Sequence variants of an antibody Fv against bacterial polyribonucleotide nucleotidyltransferase

The starting design was an antibody Fv modelled against a segment of bacterial polyribonucleotide nucleotidyltransferase, where it sat across a set of strands and their adjoining loops. All structures and outcomes described here came from computational prediction, and none from an assay.

Target sequence: MKIAATDGDKAQHAIRRIEEITAEIEVGRIYNGKVTRIVDFGAFVAIGGGKEGLVHISQIADKRVEKVTDYLQMGQEVPVKVLEVDRQGRVRLSIKEATEQTPSAAAPEAPAAEQGE

Starting design: VH: QVQLVQSGAEVKKPGASVKVSCKGSGYSFFFYVIHWVRQAPGQRLEWIGEIDPDNGITYYNQKFKGRVTLTVDISASTAYMELSSLRSEDTAVYYCARLWLWGGLPSDGGVWGQGTLVTVSS VL: DVVMTQSPLSLPVTPGEPASISCRSSQSLVDSQGYNYLNWYLQKPGQSPQLLIYGASNRASGVPDRFSGSGSGTDFTLKISRVEAEDVGVYYCMQFLKRPITFGQGTKVEIK

The two are predicted to dock like this:
Amino acid sequence: MKIAATDGDKAQHAIRRIEEITAEIEVGRIYNGKVTRIVDFGAFVAIGGGKEGLVHISQIADKRVEKVTDYLQMGQEVPVKVLEVDRQGRVRLSIKEATEQTPSAAAPEAPAAEQGE
Amino acid sequence: QVQLVQSGAEVKKPGASVKVSCKGSGYSFFFYVIHWVRQAPGQRLEWIGEIDPDNGITYYNQKFKGRVTLTVDISASTAYMELSSLRSEDTAVYYCARLWLWGGLPSDGGVWGQGTLVTVSS
Amino acid sequence: DVVMTQSPLSLPVTPGEPASISCRSSQSLVDSQGYNYLNWYLQKPGQSPQLLIYGASNRASGVPDRFSGSGSGTDFTLKISRVEAEDVGVYYCMQFLKRPITFGQGTKVEIK
Repeated sequence: MKIAATDGDKAQHAIRRIEEITAEIEVGRIYNGKVTRIVDFGAFVAIGGGKEGLVHISQIADKRVEKVTDYLQMGQEVPVKVLEVDRQGRVRLSIKEATEQTPSAAAPEAPAAEQGE
Repeated sequence: QVQLVQSGAEVKKPGASVKVSCKGSGYSFFFYVIHWVRQAPGQRLEWIGEIDPDNGITYYNQKFKGRVTLTVDISASTAYMELSSLRSEDTAVYYCARLWLWGGLPSDGGVWGQGTLVTVSS
Repeated sequence: DVVMTQSPLSLPVTPGEPASISCRSSQSLVDSQGYNYLNWYLQKPGQSPQLLIYGASNRASGVPDRFSGSGSGTDFTLKISRVEAEDVGVYYCMQFLKRPITFGQGTKVEIK
């Protein structure tokens, strides 16, 4: 296993790969993802650093989605929000929640933000 | 410890309905889709459908669409499956599960409830 | 629906001997990136199913090394290198590439 400190831009670099060795994925953070696989129950989305998560079909839009391909295609870049990373390293993602937080510089997120979700 | 605990066995007559509960504990109930699967005596496992507790969105096996309703009570961390117009062939053990369906990341296969026997007989 | 067919359906085994179970799907379960949407489960007597193998070949957490999965596309195999008494039960393959999720008929493994 080789960890290299890189100076690209973005946080994918050294600050997260120090002694940690394992990738750091922050719950609640929005990543610019890329769709890598589409299946009936959702889409797998790469979020950088060799990490991939699942957007379940119920998390694609604010409404019931009949087919994943009605909203997503292979290789599509899409913002995704990390909902949870479990102890086995499974990453659960949401497109709908990333979109709800992105659309507007909505009023500053007060300490008790209440977004109807 | 992550658990799914189901309601007890039921005996029903044809034409009736049954509602099975599935209470989750030891984990963040919101973040995991709950699947329902049944197993009739001597038969293979059969997928009924799934519900996302975050928003209540459901997907059903078309075989059961129209007779099955999946719901959640988030405050109780409990999912429910209601099956109506029961027939004798609906006699089965009904399971709820965090049925992991993923490839690409390691998985432990989720957690299954202990099963609820539903017997439909006249 | 994707039809999953297991063989054999009954498999009596002497403790310490190997066991092999075949699973065939009516449609390919591998995607263009080489992932197989096929899991194996064991249902021990009186218990709920438990995951053994995911993605055709990856052991789930806590599953002993004597279990291994192989195959791709439409033909898959579960092997137990040395069957132990605790391995009795019914083994199922499950596909989840297409809805509805479907299972094989099950292979009952029992000790002779």

Numbering is sequential along each chain, and antibody residues are marked heavy or light. Heavy CDR-H1 lay against target L83 and E84, CDR-H2 followed the target from H56 to V65, and CDR-H3 reached target F44, Q88 and R90. The light chain covered the target between T36 and F41. Each round was compared with the parent sequence, meaning the best design up to that point.

Round 1 tested heavy G103P, at a CDR-H3 glycine that only grazed target R37 and F44. Predicted binding was stronger, and the proline was carried forward. Its contacts were just as marginal, so the benefit may have come from restricting a flexible loop backbone.

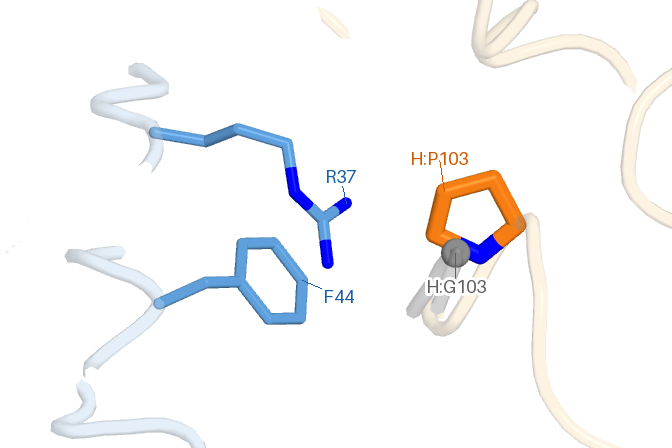
Heavy G103P beside target R37 and F44, with the old side chain in gray, the new one in orange and target residues in blue. Here and below, any dashes link polar atoms that lie close in one sampled model; the discussion ignores those that don't recur across predictions.

In round 2, heavy W102R replaced the neighboring tryptophan, which rested against target F44, G53, L54 and R90. Predicted binding was far weaker, and the parent sequence stood. The variant could not be placed reliably on the target. Arginine probably suited this largely nonpolar patch poorly, and would also have brought a positive charge near target R90.

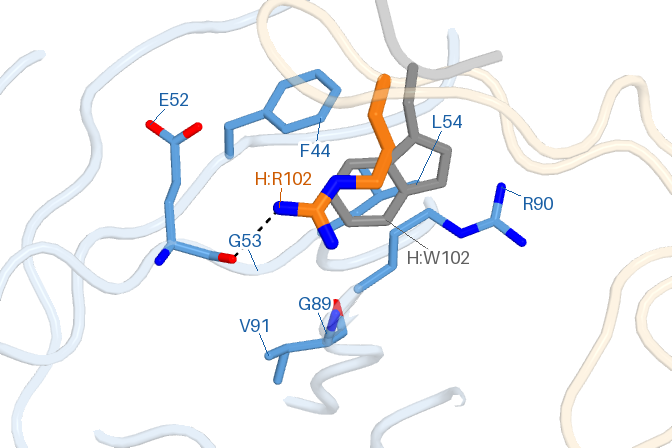
Heavy W102R with target F44, G53, L54, R90 and nearby residues.

Round 3 introduced heavy P103V where the proline lightly brushed target R37 and F44. The replacement weakened predicted binding and was dropped. Valine made no consistent target contact in this background and may have left the loop less constrained.

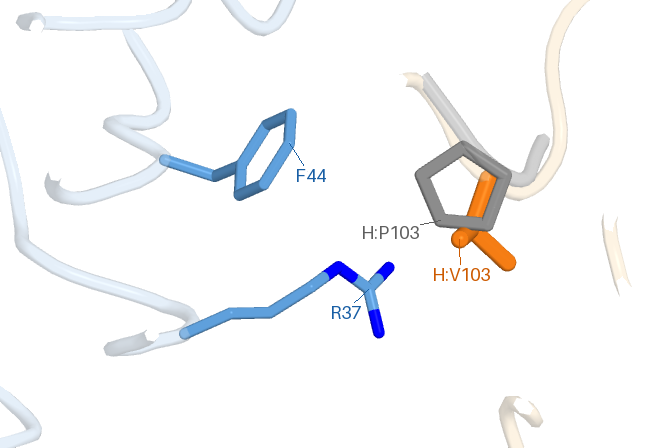
Heavy P103V near target R37 and F44.

Round 4 moved to CDR-H1 with heavy F31V, removing a ring that lay on target L83 and E84. This time predicted binding strengthened, and the valine was kept. It preserved both contacts, packed against target R92 and formed a backbone hydrogen bond to that arginine. The smaller side chain plausibly let the loop settle closer to the strands.

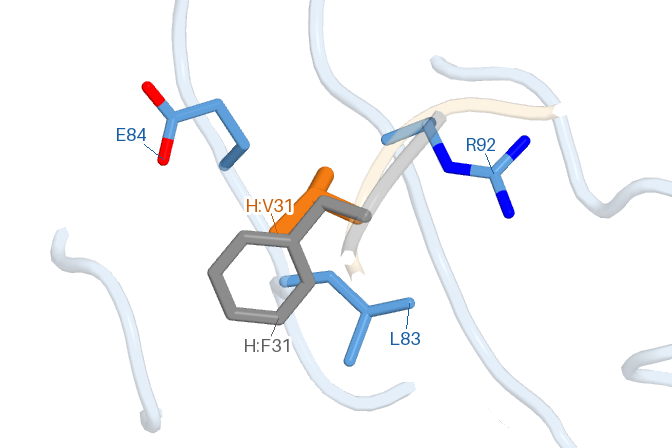
Heavy F31V with target L83, E84 and R92.

Heavy F30R, in round 5, changed the adjacent phenylalanine, which had no persistent contact with the target. The variant was predicted to bind more strongly and became the parent sequence. Arginine had no persistent partner at this stage either, so the contacts did not explain the gain.

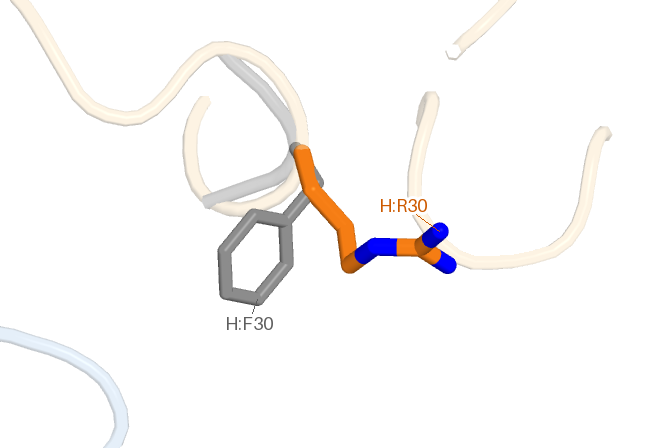
Heavy F30R, with no target residue close enough to be drawn.

Round 6 examined light D31N, at a CDR-L1 aspartate in marginal contact with target R37. Much weaker binding was predicted, and the aspartate stayed. No dependable binding arrangement emerged for the variant. Because asparagine is similar in size but neutral, the result suggested that attraction to target R37 mattered more than the slight contact implied.

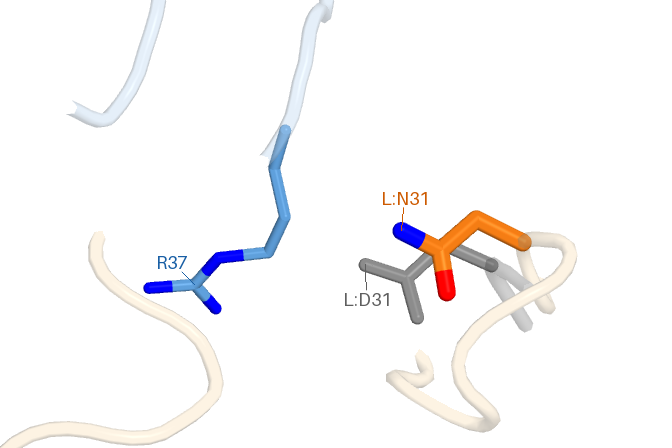
Light D31N beside target R37.

In round 7, heavy Y59L replaced a CDR-H2 tyrosine that packed against target I57 and R64 and hydrogen-bonded to the backbone of target V65. Predicted binding became far weaker, so the replacement was discarded. Leucine retained only the contact with target I57, and heavy I57 also lost its packing on target R64. New contacts from heavy W100 and W102 did not compensate. The site appeared to need the reach of the ring, its hydroxyl group, or both.

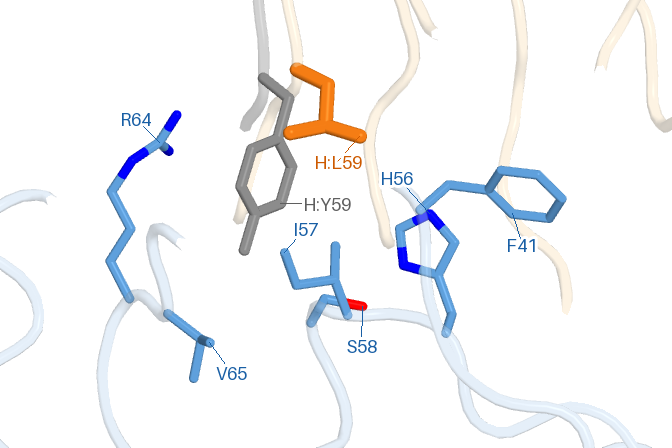
Heavy Y59L with target I57, R64, V65 and surrounding residues.

Round 8 tested heavy W102F at the tryptophan lying on target F44, G53, L54 and R90. Predicted binding was essentially unchanged, and the parent sequence was retained. Phenylalanine covered the same residues, while heavy P103 gained packing on target F44 and light Q33 a hydrogen bond to target R37. Together with round 2, this suggested that the patch favored an aromatic face but did not require the larger indole.

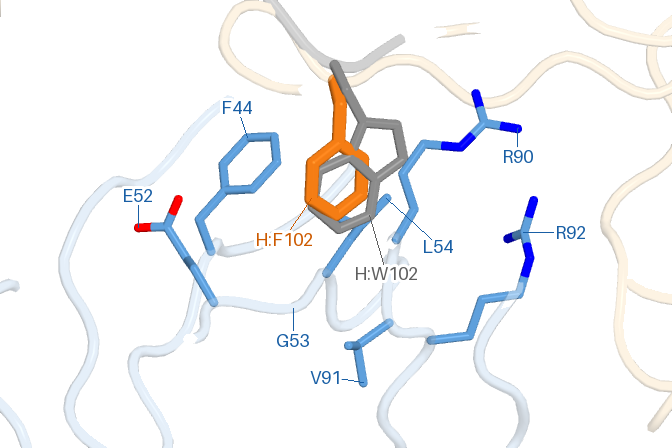
Heavy W102F among target residues including F44, G53, L54 and R90.

Round 9 combined light D31N + R99L. The aspartate skimmed target R37, while the CDR-L3 arginine packed against target D40 and F41 and hydrogen-bonded to the former through its own backbone. The pair gave far weaker predicted binding and was not kept. The modelled complex was too uncertain for contacts to be assigned. Since light D31N had caused a large loss alone, the effect of light R99L could not be judged.

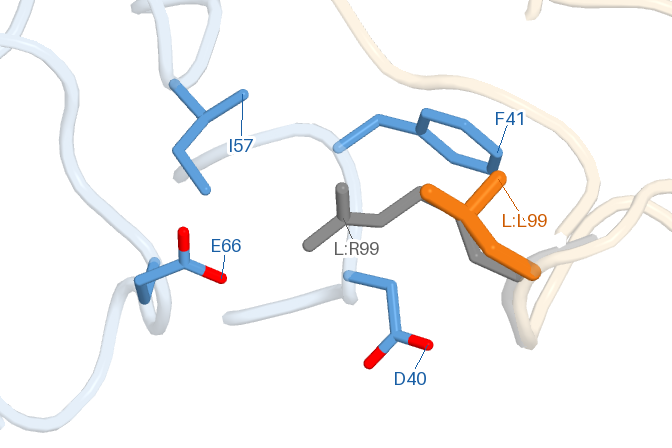
Light R99L, with the variant laid onto the earlier design's pose, near target D40, F41, I57 and E66.

In round 10, heavy E50S shortened a CDR-H2 glutamate that hydrogen-bonded to target H56. Binding was predicted to be weaker, leaving the parent sequence in place. Serine made no lasting target contact, probably because it could not reach the histidine. A hydrogen bond gained between heavy Y32 and target E84 did not offset the loss.

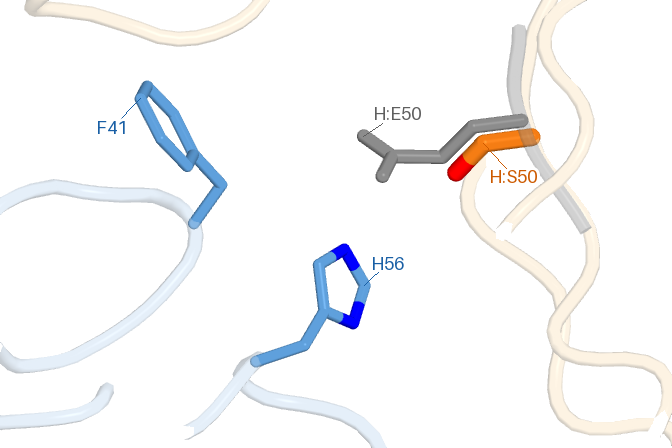
Heavy E50S with target F41 and H56.

Round 11 introduced heavy W100D at a CDR-H3 tryptophan that leaned on target R90. Stronger predicted binding followed, and the aspartate entered the parent sequence. It formed a salt bridge with the same arginine. Elsewhere, heavy S28 and Y32 gained hydrogen bonds to target E84, while heavy V31 ceased to pack on that glutamate. Charge pairing apparently served this position better than a bulky ring.

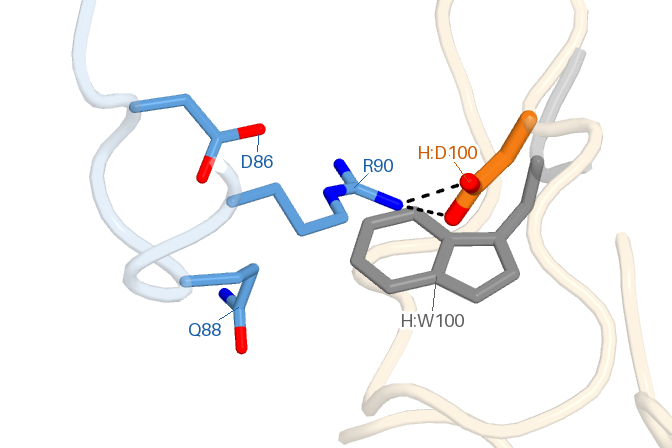
Heavy W100D with target D86, Q88 and R90.

Light Q33K, in round 12, replaced a CDR-L1 glutamine that hydrogen-bonded to the backbone of target T36 and lay against target R37. Predicted binding stayed level, and the lysine was not adopted. It kept the packing but lost the hydrogen bond, while light Y37 gained one to target R37. The changes may have balanced, or the original bond may have contributed little.

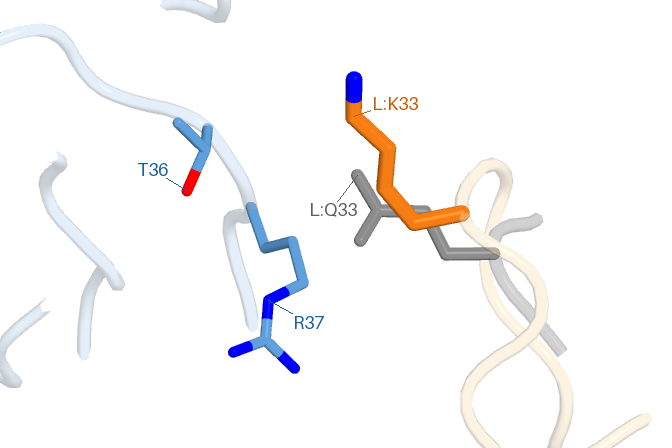
Light Q33K beside target T36 and R37.

Round 13 tested light K98S, at a CDR-L3 lysine on the fringe of target D40. There was no appreciable change in predicted binding, and the parent sequence remained. Serine made similarly faint contact, suggesting that the lysine had drawn little benefit from the nearby negative charge.

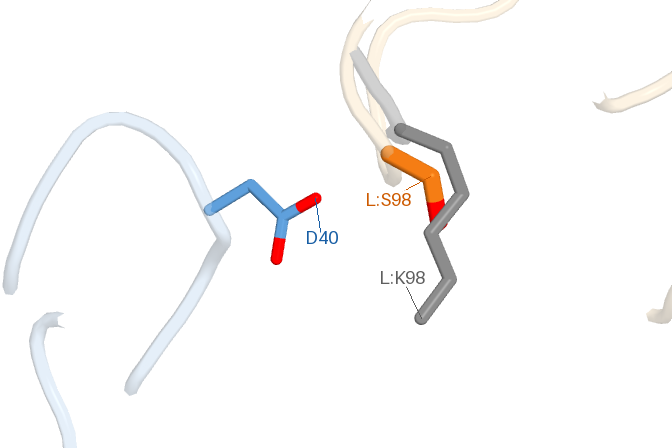
Light K98S near target D40.

In round 14, light Y37D replaced the CDR-L1 tyrosine that covered target V39. Predicted binding weakened sharply, and the variant was set aside. Aspartate hardly reached the valine. A short, charged side chain was probably a poor substitute for a ring against this nonpolar surface.

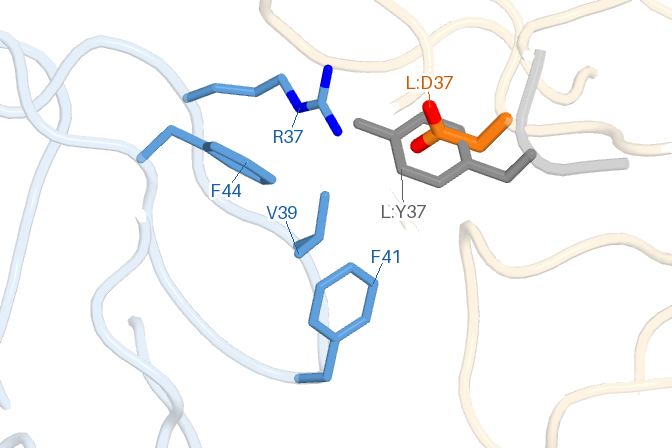
Light Y37D with target R37, V39, F41 and F44.

Round 15 combined heavy D54S + P103V. The CDR-H2 aspartate hydrogen-bonded to target Q59 and formed a salt bridge with target K96, but also sat near the like charge of target E97. The proline by then rested on target F44. Predicted binding was stronger, and both replacements were carried forward.

Serine kept the bond to target Q59, giving up the salt bridge along with the potential repulsion. Valine packed against target R37 and F44. Heavy D100 gained a salt bridge with target R92 and heavy W102 gained packing on target V91 and R92, while light Y35 lost its packing on target R37. Heavy P103V alone had weakened predicted binding in round 3, but in a different parent sequence. Relief of repulsion and a better fit for valine in the altered loop were therefore both plausible, and neither replacement could be credited alone.

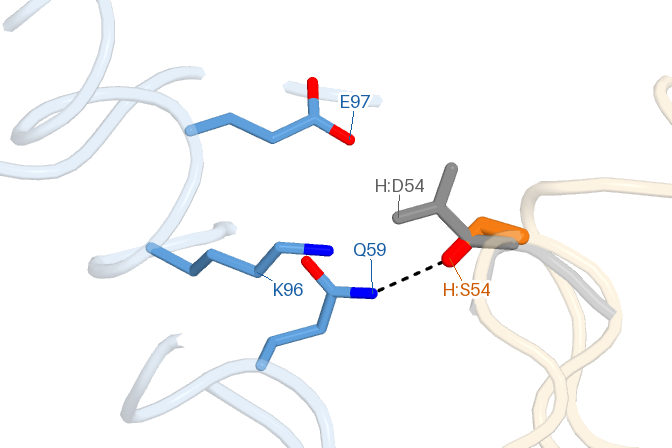
Heavy D54S with target Q59, K96 and E97.

Round 16 examined light Y37F, removing the hydroxyl from the tyrosine on target V39. The variant was about equal to the parent sequence in predicted binding and did not displace it. Phenylalanine preserved the packing, which, alongside round 14, pointed to the ring as the useful feature. Elsewhere, target R90 exchanged its salt bridges with heavy D100 and D108 for hydrogen bonds with heavy S107 and the backbone of heavy P106, and heavy R98 came near the like charge of target R92.

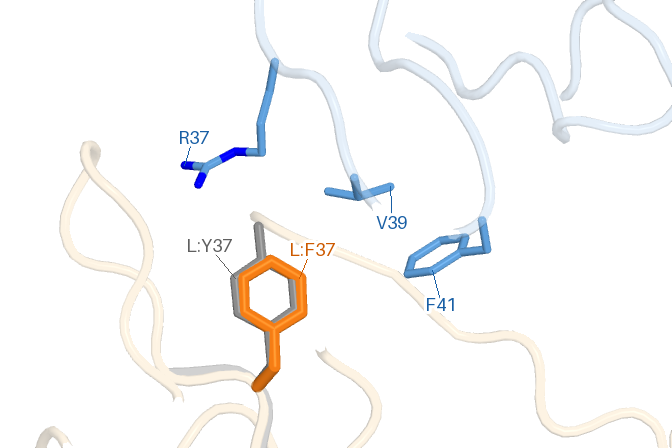
Light Y37F with target R37, V39 and F41.

Round 17 tested light Q33N + L38I. The glutamine hydrogen-bonded to the backbone of target T36 and both bonded to and packed against target R37, whereas the leucine had no regular target contact. Predicted binding was much the same, and neither replacement was kept. The shorter asparagine retained only the packing, and isoleucine likewise found no regular partner. As in round 12, the glutamine's hydrogen bonding appeared dispensable.

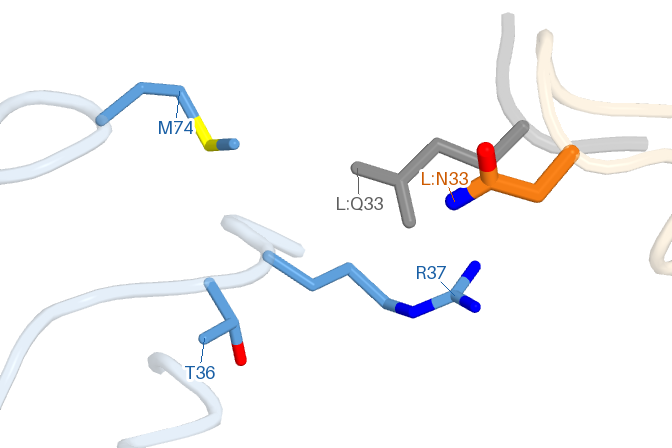
Light Q33N with target T36, R37 and M74.

The best design overall came from round 15 and differed from the start by heavy F30R + F31V + D54S + W100D + G103V. Its predicted binding was far stronger than that of the starting design, and its interface was modelled with confidence. In this complex, heavy R30 formed a salt bridge with target E97 and light D31 formed one with target R37, offering possible explanations for rounds 5 and 6.

Final design: VH: QVQLVQSGAEVKKPGASVKVSCKGSGYSFRVYVIHWVRQAPGQRLEWIGEIDPSNGITYYNQKFKGRVTLTVDISASTAYMELSSLRSEDTAVYYCARLDLWVGLPSDGGVWGQGTLVTVSS VL: DVVMTQSPLSLPVTPGEPASISCRSSQSLVDSQGYNYLNWYLQKPGQSPQLLIYGASNRASGVPDRFSGSGSGTDFTLKISRVEAEDVGVYYCMQFLKRPITFGQGTKVEIK

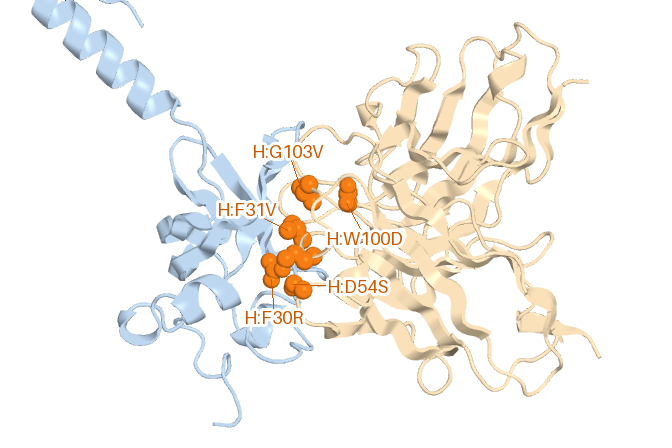
The whole final complex, with the target in pale blue, the binder in pale orange and side chains that differ from the start as orange spheres.

Taken together, the predictions favored a binder that placed aromatic side chains at heavy 102 on target F44 and L54, at light 37 on target V39, and at heavy 59 on target I57 and R64. Phenylalanine sufficed at the first two, while the tyrosine at heavy 59 also bonded to the target backbone. Around these rings, they favored acidic residues at heavy 100 near target R90 and R92, at light 31 near target R37, and at heavy 50 within reach of target H56. Valine at heavy 31 and arginine at heavy 30 were preferred to phenylalanine, and serine at heavy 54 with valine at heavy 103 was supported only as a pair. Light 33 and 98 tolerated the polar alternatives tried. The changes to avoid, according to the predictions, were exchanging the ring at heavy 102 or light 37 for a charged side chain, shortening heavy Y59 or E50, and neutralizing light D31.